Engineer: The target is a chemotaxis phosphatase CheX-like domain-containing protein from Bacteriovoracales, possibly just one domain of it.

Target sequence: MELIEPFLNALLEVFKKQLNIPLLAGEVHPNYEFKDVVDIVGLIGISSEKINGELALCFNKDSFLTIYNTMFSENQTELNEDISDSAAEFVNMVLGQAKADINKITGLTVERTTPEVIIGESIKNDRITGPRTVTIPFELPVGMNKQVFYMSLTIEE

The starting minibinder, 89 residues long: SEAAFQRMVRELNVSEAMEAFLRLGLRGFRRGRDVAPFFEGLRGSFDFTPEQARRFDAILEALRRARTDEEVIDAMSAHVRLVNEAEAR

A model of the two together, with the target as the first chain:
């Protein structure tokens, strides 16, 4: 059963309708190896009768600040703990929407864990890459410089 | 004010996605951010009648004037009630 589509659609829906940030989704990449720096990861566990896994939203500093500044019409140039902790709300929004969509389509009830936020320089973590991880890049609607963040879904049977 | 937020979530059956959105707004408010633009983008997401659209505009104005967490939460409660009414139609 392919569950990537409900999460992809949930992320697009949340960003467009709740955050007013329309995104351009890139290609699905199984076993993706990040070439860009990842500075912030919002992680949340998922489980149901049929699946266990994790949902991750992966950002570099610039992509995260662009999202934050767009939402609040601000010009922050540096991360801090309060700004970075917003990654928890992003994963909660996406999972909350995806849970509702999955339940409506399949009848499955998806449970979640408490979200985690990982902050670091050049995060390399097997929880956001690996053989059971599927990753989708998303382009932000910004001017001169293309900015990208990632959704990674790790599924265990 | 956390108690007030949680009471709103429980009493109005706030969805998980909406709860996360509202917490992000409240966090921004505490940092001195203008929360009204944060909500403005939702205008087209709901099928508001003209009366409901006017209530939405009033909620945006309440957010612009808010000076305490409680005032923000009151405006958020009004927003949730409005959305619930619009979706029930």
């Amino acid at each position: 059963m392919e569950l990537i589509e409900p999460f992809l659609n949930a992320l697009l829906e949340v960003f467009k309708k709740q955050l007013n940030i329309p995104l351009l989704a890139g290609e699905v990449h199984p076993n993706y190896e990040f070439k860009d720096v990842v500075d912030i990861v919002g992680l949340i566990g998922i489980s149901s009768e049929k699946i266990n896994g994790e949902l991750a939203l992966c950002f570099n500093k610039d992509s995260f600040l662009t999202i934050y500044n767009t939402m609040f019409s601000e010009n922050q140039t540096e991360l801090n703990e309060d700004i970075s902790d917003s990654a928890a709300e992003f994963v909660n929004m996406v999972l909350g929407q995806a849970k509702a969509d999955i339940n409506k389509i399949t009848g499955l009830t998806v449970e979640r864990t408490t979200p985690e936020v990982i902050i670091g320089e050049s995060i390399k973590n097997d929880r956001i890459t690996g053989p059971r991880t599927v990753t989708i890049p998303f382009e932000l609607p910004v001017g001169m410089n293309k900015q990208v963040f990632y959704m990674s879904l790790t599924i265990e049977e | 004010s956390e108690a007030a937020f949680q009471r709103m979530v429980r009493e109005l059956n706030v969805s998980e996605a909406m709860e996360a959105f509202l917490r992000l707004g409240l966090r921004g408010f505490r940092r001195g951010r203008d929360v009204a633009p944060f909500f403005e983008g939702l205008r087209g997401s709901f099928d508001f009648t003209p009366e409901q659209a006017r209530r939405f505009d009033a909620i945006l104005e309440a957010l612009r004037r808010a000076r305490t967490d409680e005032e923000v939460i009151d405006a958020m409660s009004a927003h949730v009630r409005l959305v619930n009414e619009a979706e029930a139609r």

What is the site like?

Analyst: It is mostly helical. The target's L19, M71, F72, F90 and M93 form a hydrophobic patch, bordered by polar and charged residues such as K17, Q18, E74, D82, E89, K99 and R112. All structures and binding effects here are computed, so experiments might show something different.

Engineer: Suppose the binder gets F38->L and F46->Y. What happens to binding?

Analyst: Predicted binding increases greatly. L38, in helix 3, keeps phenylalanine's contacts with target M71 and F72 and adds a backbone-to-backbone hydrogen bond with M71. Loop residue Y46 reaches target K17, where F46 has no steady partner. Either substitution could be responsible, and both enter the working design.

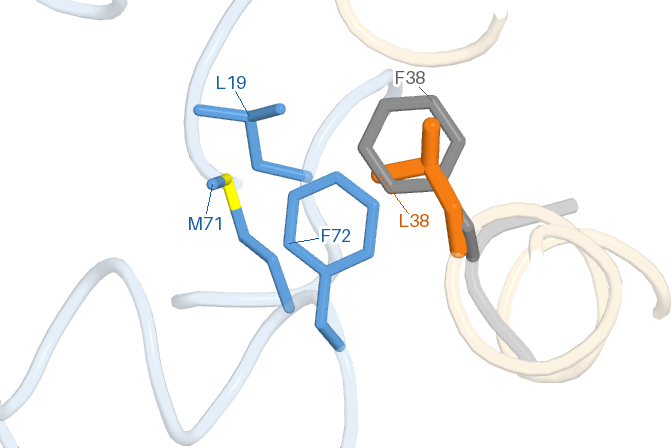
F38->L beside target L19, M71 and F72, with the old side chain gray, the new one orange and target residues blue. Each close-up shows one of several predicted models, with close polar atoms joined by dashes; the text counts only contacts that most of the models share.

Engineer: Good or bad for binding: E16->R, R31->M and L42->A?

Analyst: Very bad, by prediction. In the working design, E16 forms salt bridges with target K99 and R112, R31 pairs with target D82, and L42 touches target Q18. The variant cannot be placed reliably, so lost charge pairing and repulsion at R16 are only possible explanations.

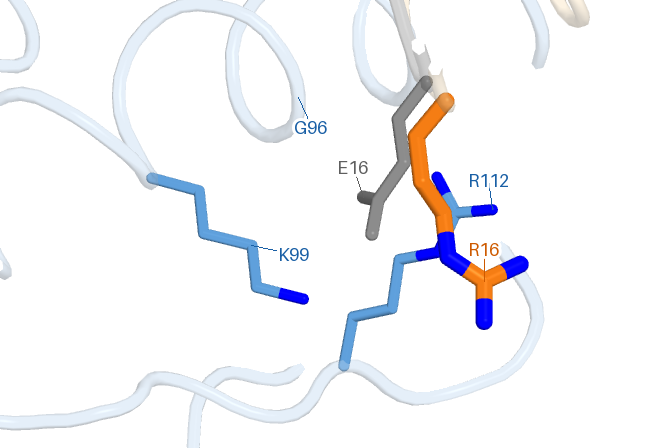
E16->R with target G96, K99 and R112.

Engineer: Is L24->Q likely to make the binder stickier?

Analyst: No, it is predicted to be far less sticky. L24, in helix 2, nestles against target M71, F72, S86 and E89, while glutamine yields no dependable binding arrangement. Burying a polar amide in that partly greasy spot is probably costly.

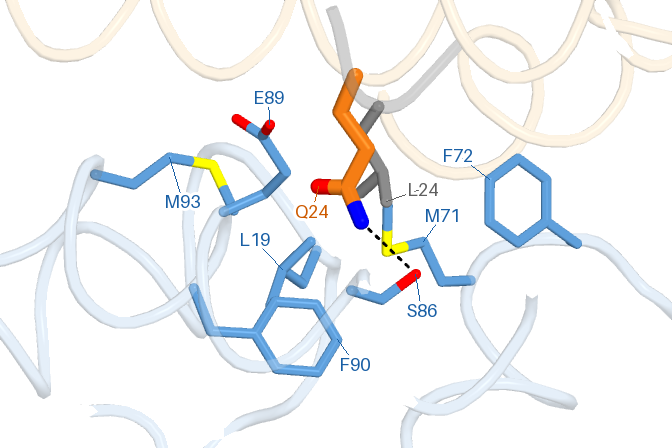
L24->Q amid target M71, F72, S86, E89 and F90.

Engineer: What happens to binding with D34->L?

Analyst: Predicted binding stays put. Either residue at this loop position only grazes target F72, so its chemistry probably matters little. The working design keeps D34.

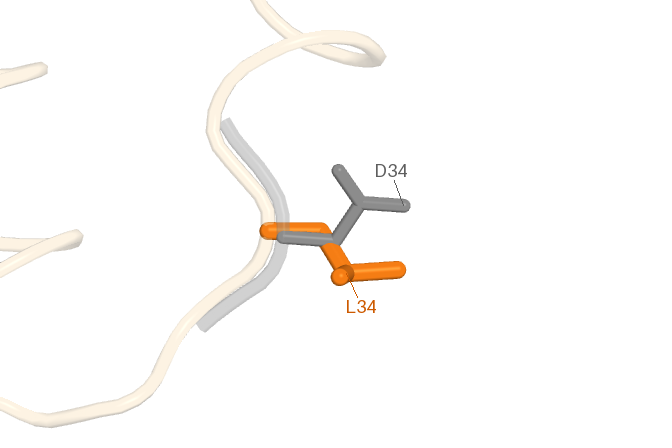
D34->L, with no target residue near enough to draw.

Engineer: Are E16->L, A17->L and L42->Y good or bad together?

Analyst: Neither, in the predictions. L16 trades the salt bridges for packing against target N92, L95, G96 and R112. Binder position 17 shifts from target M93 to Q18 and Q97, and Y42 adds a hydrogen bond to that Q18. Gains and losses may cancel, and none is carried forward.

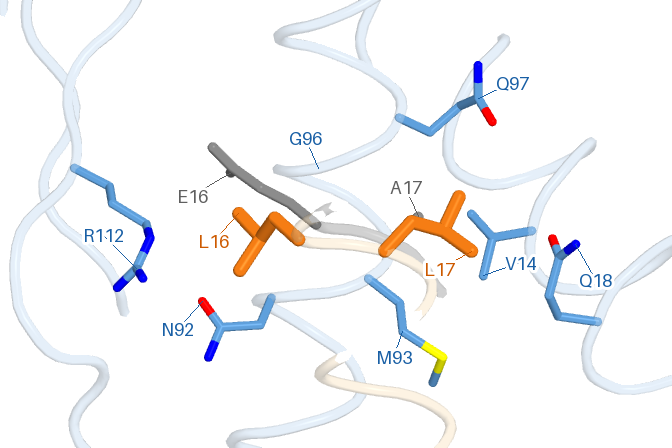
E16->L and A17->L near target Q18, N92, G96, Q97 and R112.

Engineer: Would L42->Q make it stickier?

Analyst: Yes, it is expected to. Leucine merely rests against target Q18, whereas glutamine, from helix 3, hydrogen-bonds to both its side chain and its backbone. An amide can donate and accept hydrogen bonds, which plausibly suits this polar partner. Q42 joins the working design.

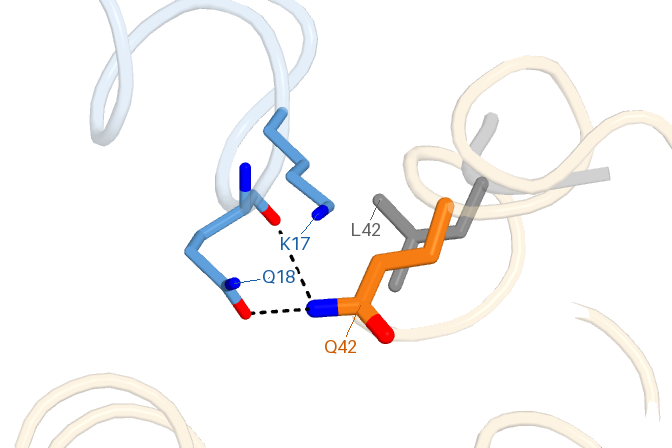
L42->Q beside target K17 and Q18.

Engineer: If I introduce E16->M and L24->A, how does binding respond?

Analyst: Computed binding decreases sharply. M16 touches target G96 and R112 but forms no salt bridges. A24 keeps target E89 while losing M71 and S86, and binder L38 loses its backbone hydrogen bond. Alanine may leave a hollow, though the two substitutions' effects cannot be separated.

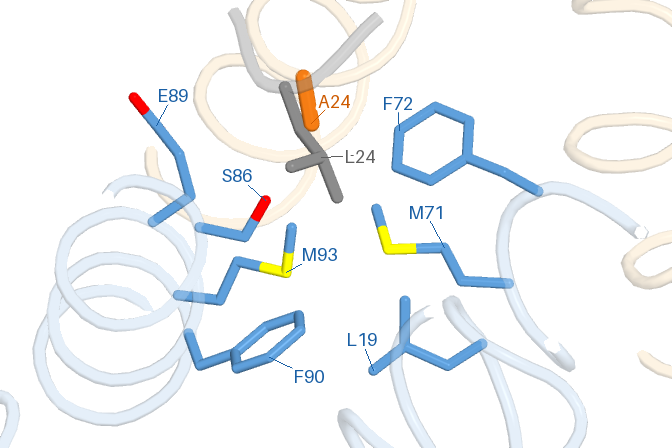
L24->A facing target M71, S86, E89 and F90.

Engineer: Good or bad: L38->Y?

Analyst: Bad for predicted binding. Tyrosine still lies against target M71 and F72, but the backbone hydrogen bond disappears, as does binder P37's contact with F72. The starting phenylalanine lacks both too, suggesting that an aromatic ring keeps helix 3 from seating closely.

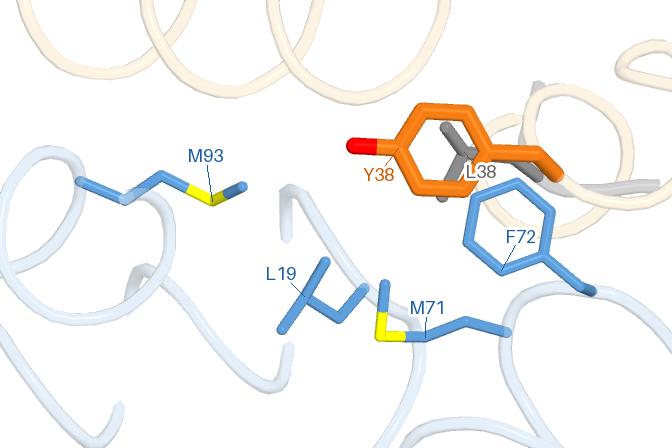
L38->Y with target L19, M71, F72 and M93.

Engineer: Are L24->F, R31->H and R33->V likely to make it stickier?

Analyst: No, the prediction is much weaker binding. F24 adds contacts with target F72, F90 and M93. However, H31 loses the salt bridges to target D82 and D85, and V33 loses the bridge to target E74 and the hydrogen bond to Y68. The ring may crowd the site, or the lost charges may outweigh the extra packing.

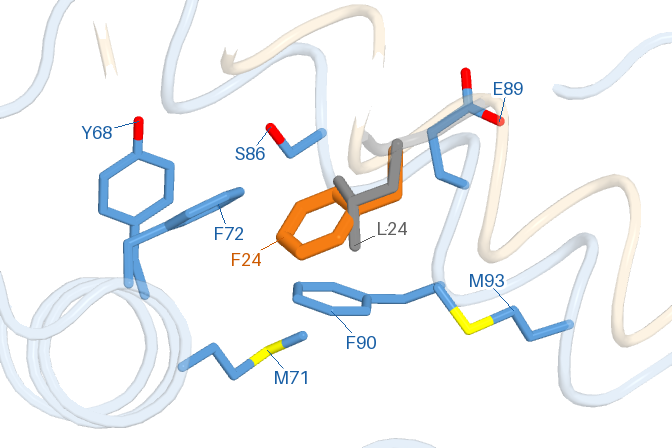
L24->F among target M71, F72, F90 and M93.

Engineer: What do E16->L, R33->I and G41->A do to binding?

Analyst: Modelled binding holds about level. L16 and I33 give up salt bridges but lie against target G96 and K99, and F72 and E74, respectively. A41 reaches target L19. New packing may offset the lost charge pairs, and the working design is unchanged.

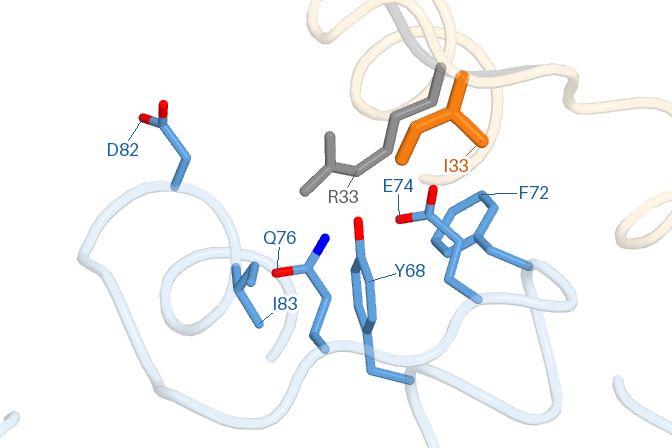
R33->I near target Y68, F72 and E74.

Engineer: Good or bad for binding: F21->M, R33->H and L38->D?

Analyst: Very bad, as computed, with no trustworthy complex to inspect. The substitutions replace F21, which meets target Q18 and L19, R33, which bonds to target Y68 and E74, and L38. Aspartate beside the target's hydrophobic M71 and F72 looks unfavorable, but any of the three could contribute.

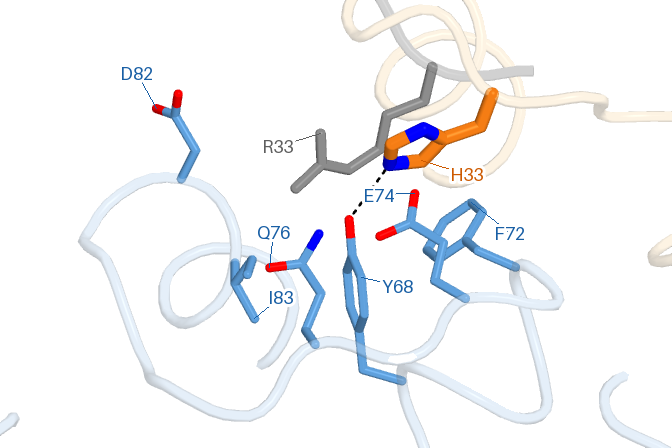
R33->H with target Y68, F72 and E74.

Engineer: Does F21->T alone make the binder stickier?

Analyst: No, it is expected to be far less sticky. Threonine makes a hydrogen bond to target Q18 but gives up the ring's packing against Q18 and L19. A small polar group apparently cannot replace that broad hydrophobic surface on helix 2.

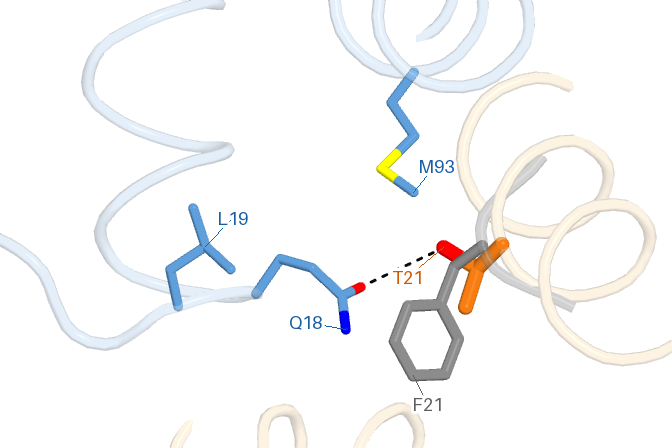
F21->T beside target Q18, L19 and M93.

Engineer: Suppose I introduce S45->E and E87->Q. What happens?

Analyst: Predicted binding drops steeply. Both positions engage target K17: loop residue S45 hydrogen-bonds to its backbone, and E87, in helix 5, pairs with its charge. The variant loses both links, though E45 still touches the lysine. Binder Q42 also loses its bond to target Q18's backbone, so this whole polar edge may loosen.

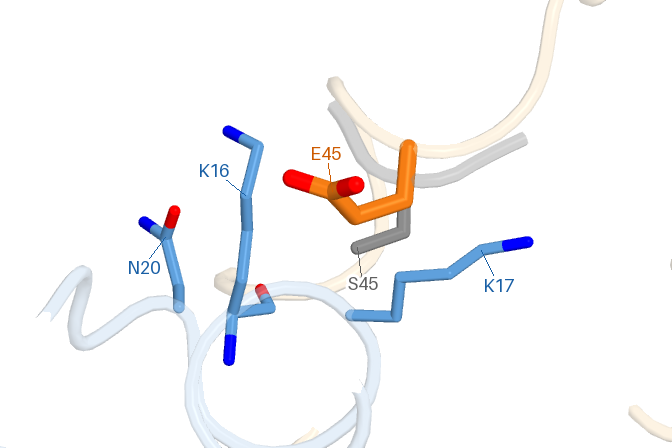
S45->E near target K16, K17 and N20.

Engineer: Are M18->H, V35->E and P37->V good or bad?

Analyst: Bad, according to the prediction. Positions 18 and 35 scarcely reach the target before or after, and V37 keeps proline's contacts with target F72 and S73. Binder E16, R27 and R33 lose some packing, but contacts at the substituted positions don't explain the decline.

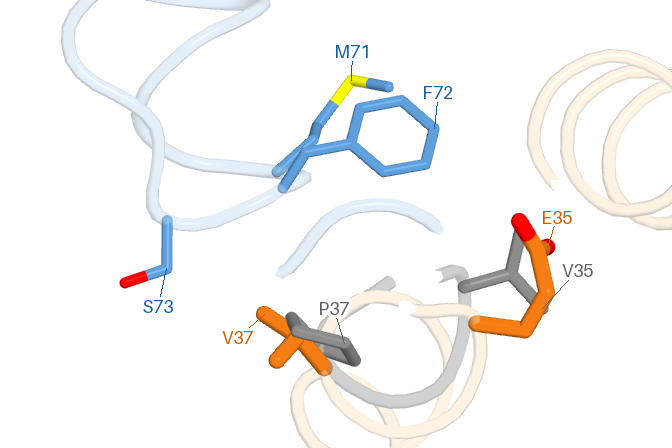
P37->V and V35->E with target M71, F72 and S73.

Engineer: Are A17->V, R27->N and G28->A likely to make it stickier?

Analyst: Yes, it is predicted to be stickier. Where A17 touches only target Q97, V17 also reaches Q18, M93 and G96. A28 gains a contact with target F72 that glycine lacks, while N27 gives up the salt bridge to target E89 and packing against D85. Small hydrophobic additions along helix 2 may fill gaps, though no substitution is isolated. All three enter the working design.

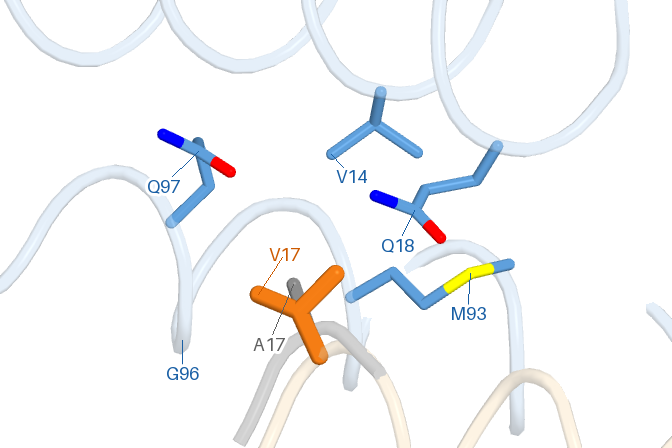
A17->V among target Q18, M93, G96 and Q97.

Engineer: What happens to binding with R23->M?

Analyst: It is expected to stay put. Both side chains lean on target E89, suggesting that arginine's charge adds little here. R23 remains.

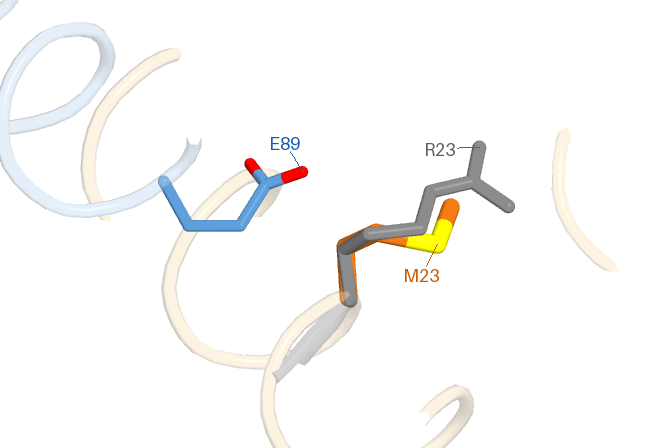
R23->M beside target E89.

Engineer: Good or bad: P37->D and E87->R?

Analyst: Bad for modelled binding. D37 still touches target F72 and S73, but R87 loses the salt bridge to target K17. That loss, or a charge next to the target's F72 ring, could account for it.

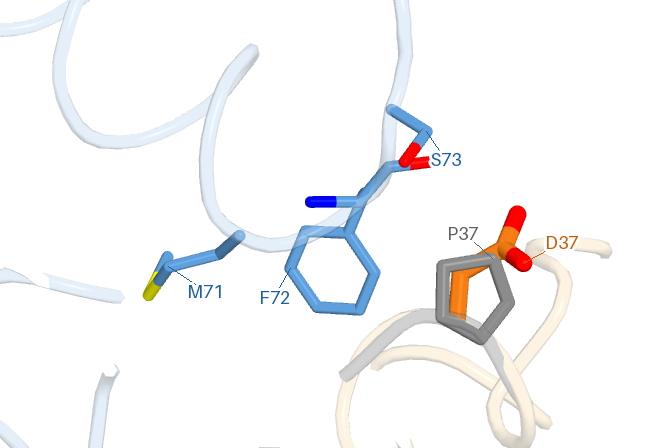
P37->D with target M71, F72 and S73.

Engineer: Which design comes out best overall?

Analyst: The one carrying A17->V, R27->N, G28->A, F38->L, L42->Q and F46->Y. It is predicted to bind far better than the start, with a confidently modelled interface.

Its sequence: SEAAFQRMVRELNVSEVMEAFLRLGLNAFRRGRDVAPLFEGQRGSYDFTPEQARRFDAILEALRRARTDEEVIDAMSAHVRLVNEAEAR

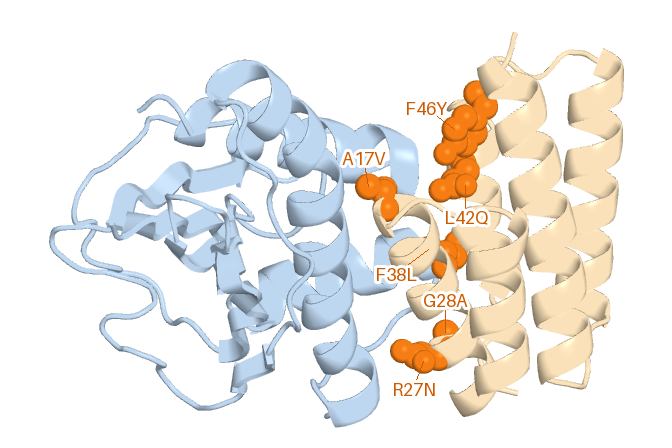
The whole final complex, with the target pale blue, the binder pale orange and side chains that differ from the start as orange spheres.

Engineer: So what does this target want from a binder?

Analyst: The predictions favor a fitted hydrophobic center on binder helices 2 and 3: a large nonpolar residue like F21 against target Q18 and L19, leucine at 24 against target S86, E89 and F90, and leucine at 38 against target M71 and F72. Beside these, they favor glutamine at 42, hydrogen-bonded to target Q18. Binder V17, A28 and Y46 are supported only in combinations, as are S45 and E87 holding target K17, and R31 pairing with target D82 and D85.

They disfavor polar replacements at binder positions 21 and 24, tyrosine at 38, and combinations that resize L24 or break the links to target K17. Binder positions 23 and 34 look tolerant, and the salt bridges of E16, R27 and R33 seem exchangeable when packing improves alongside.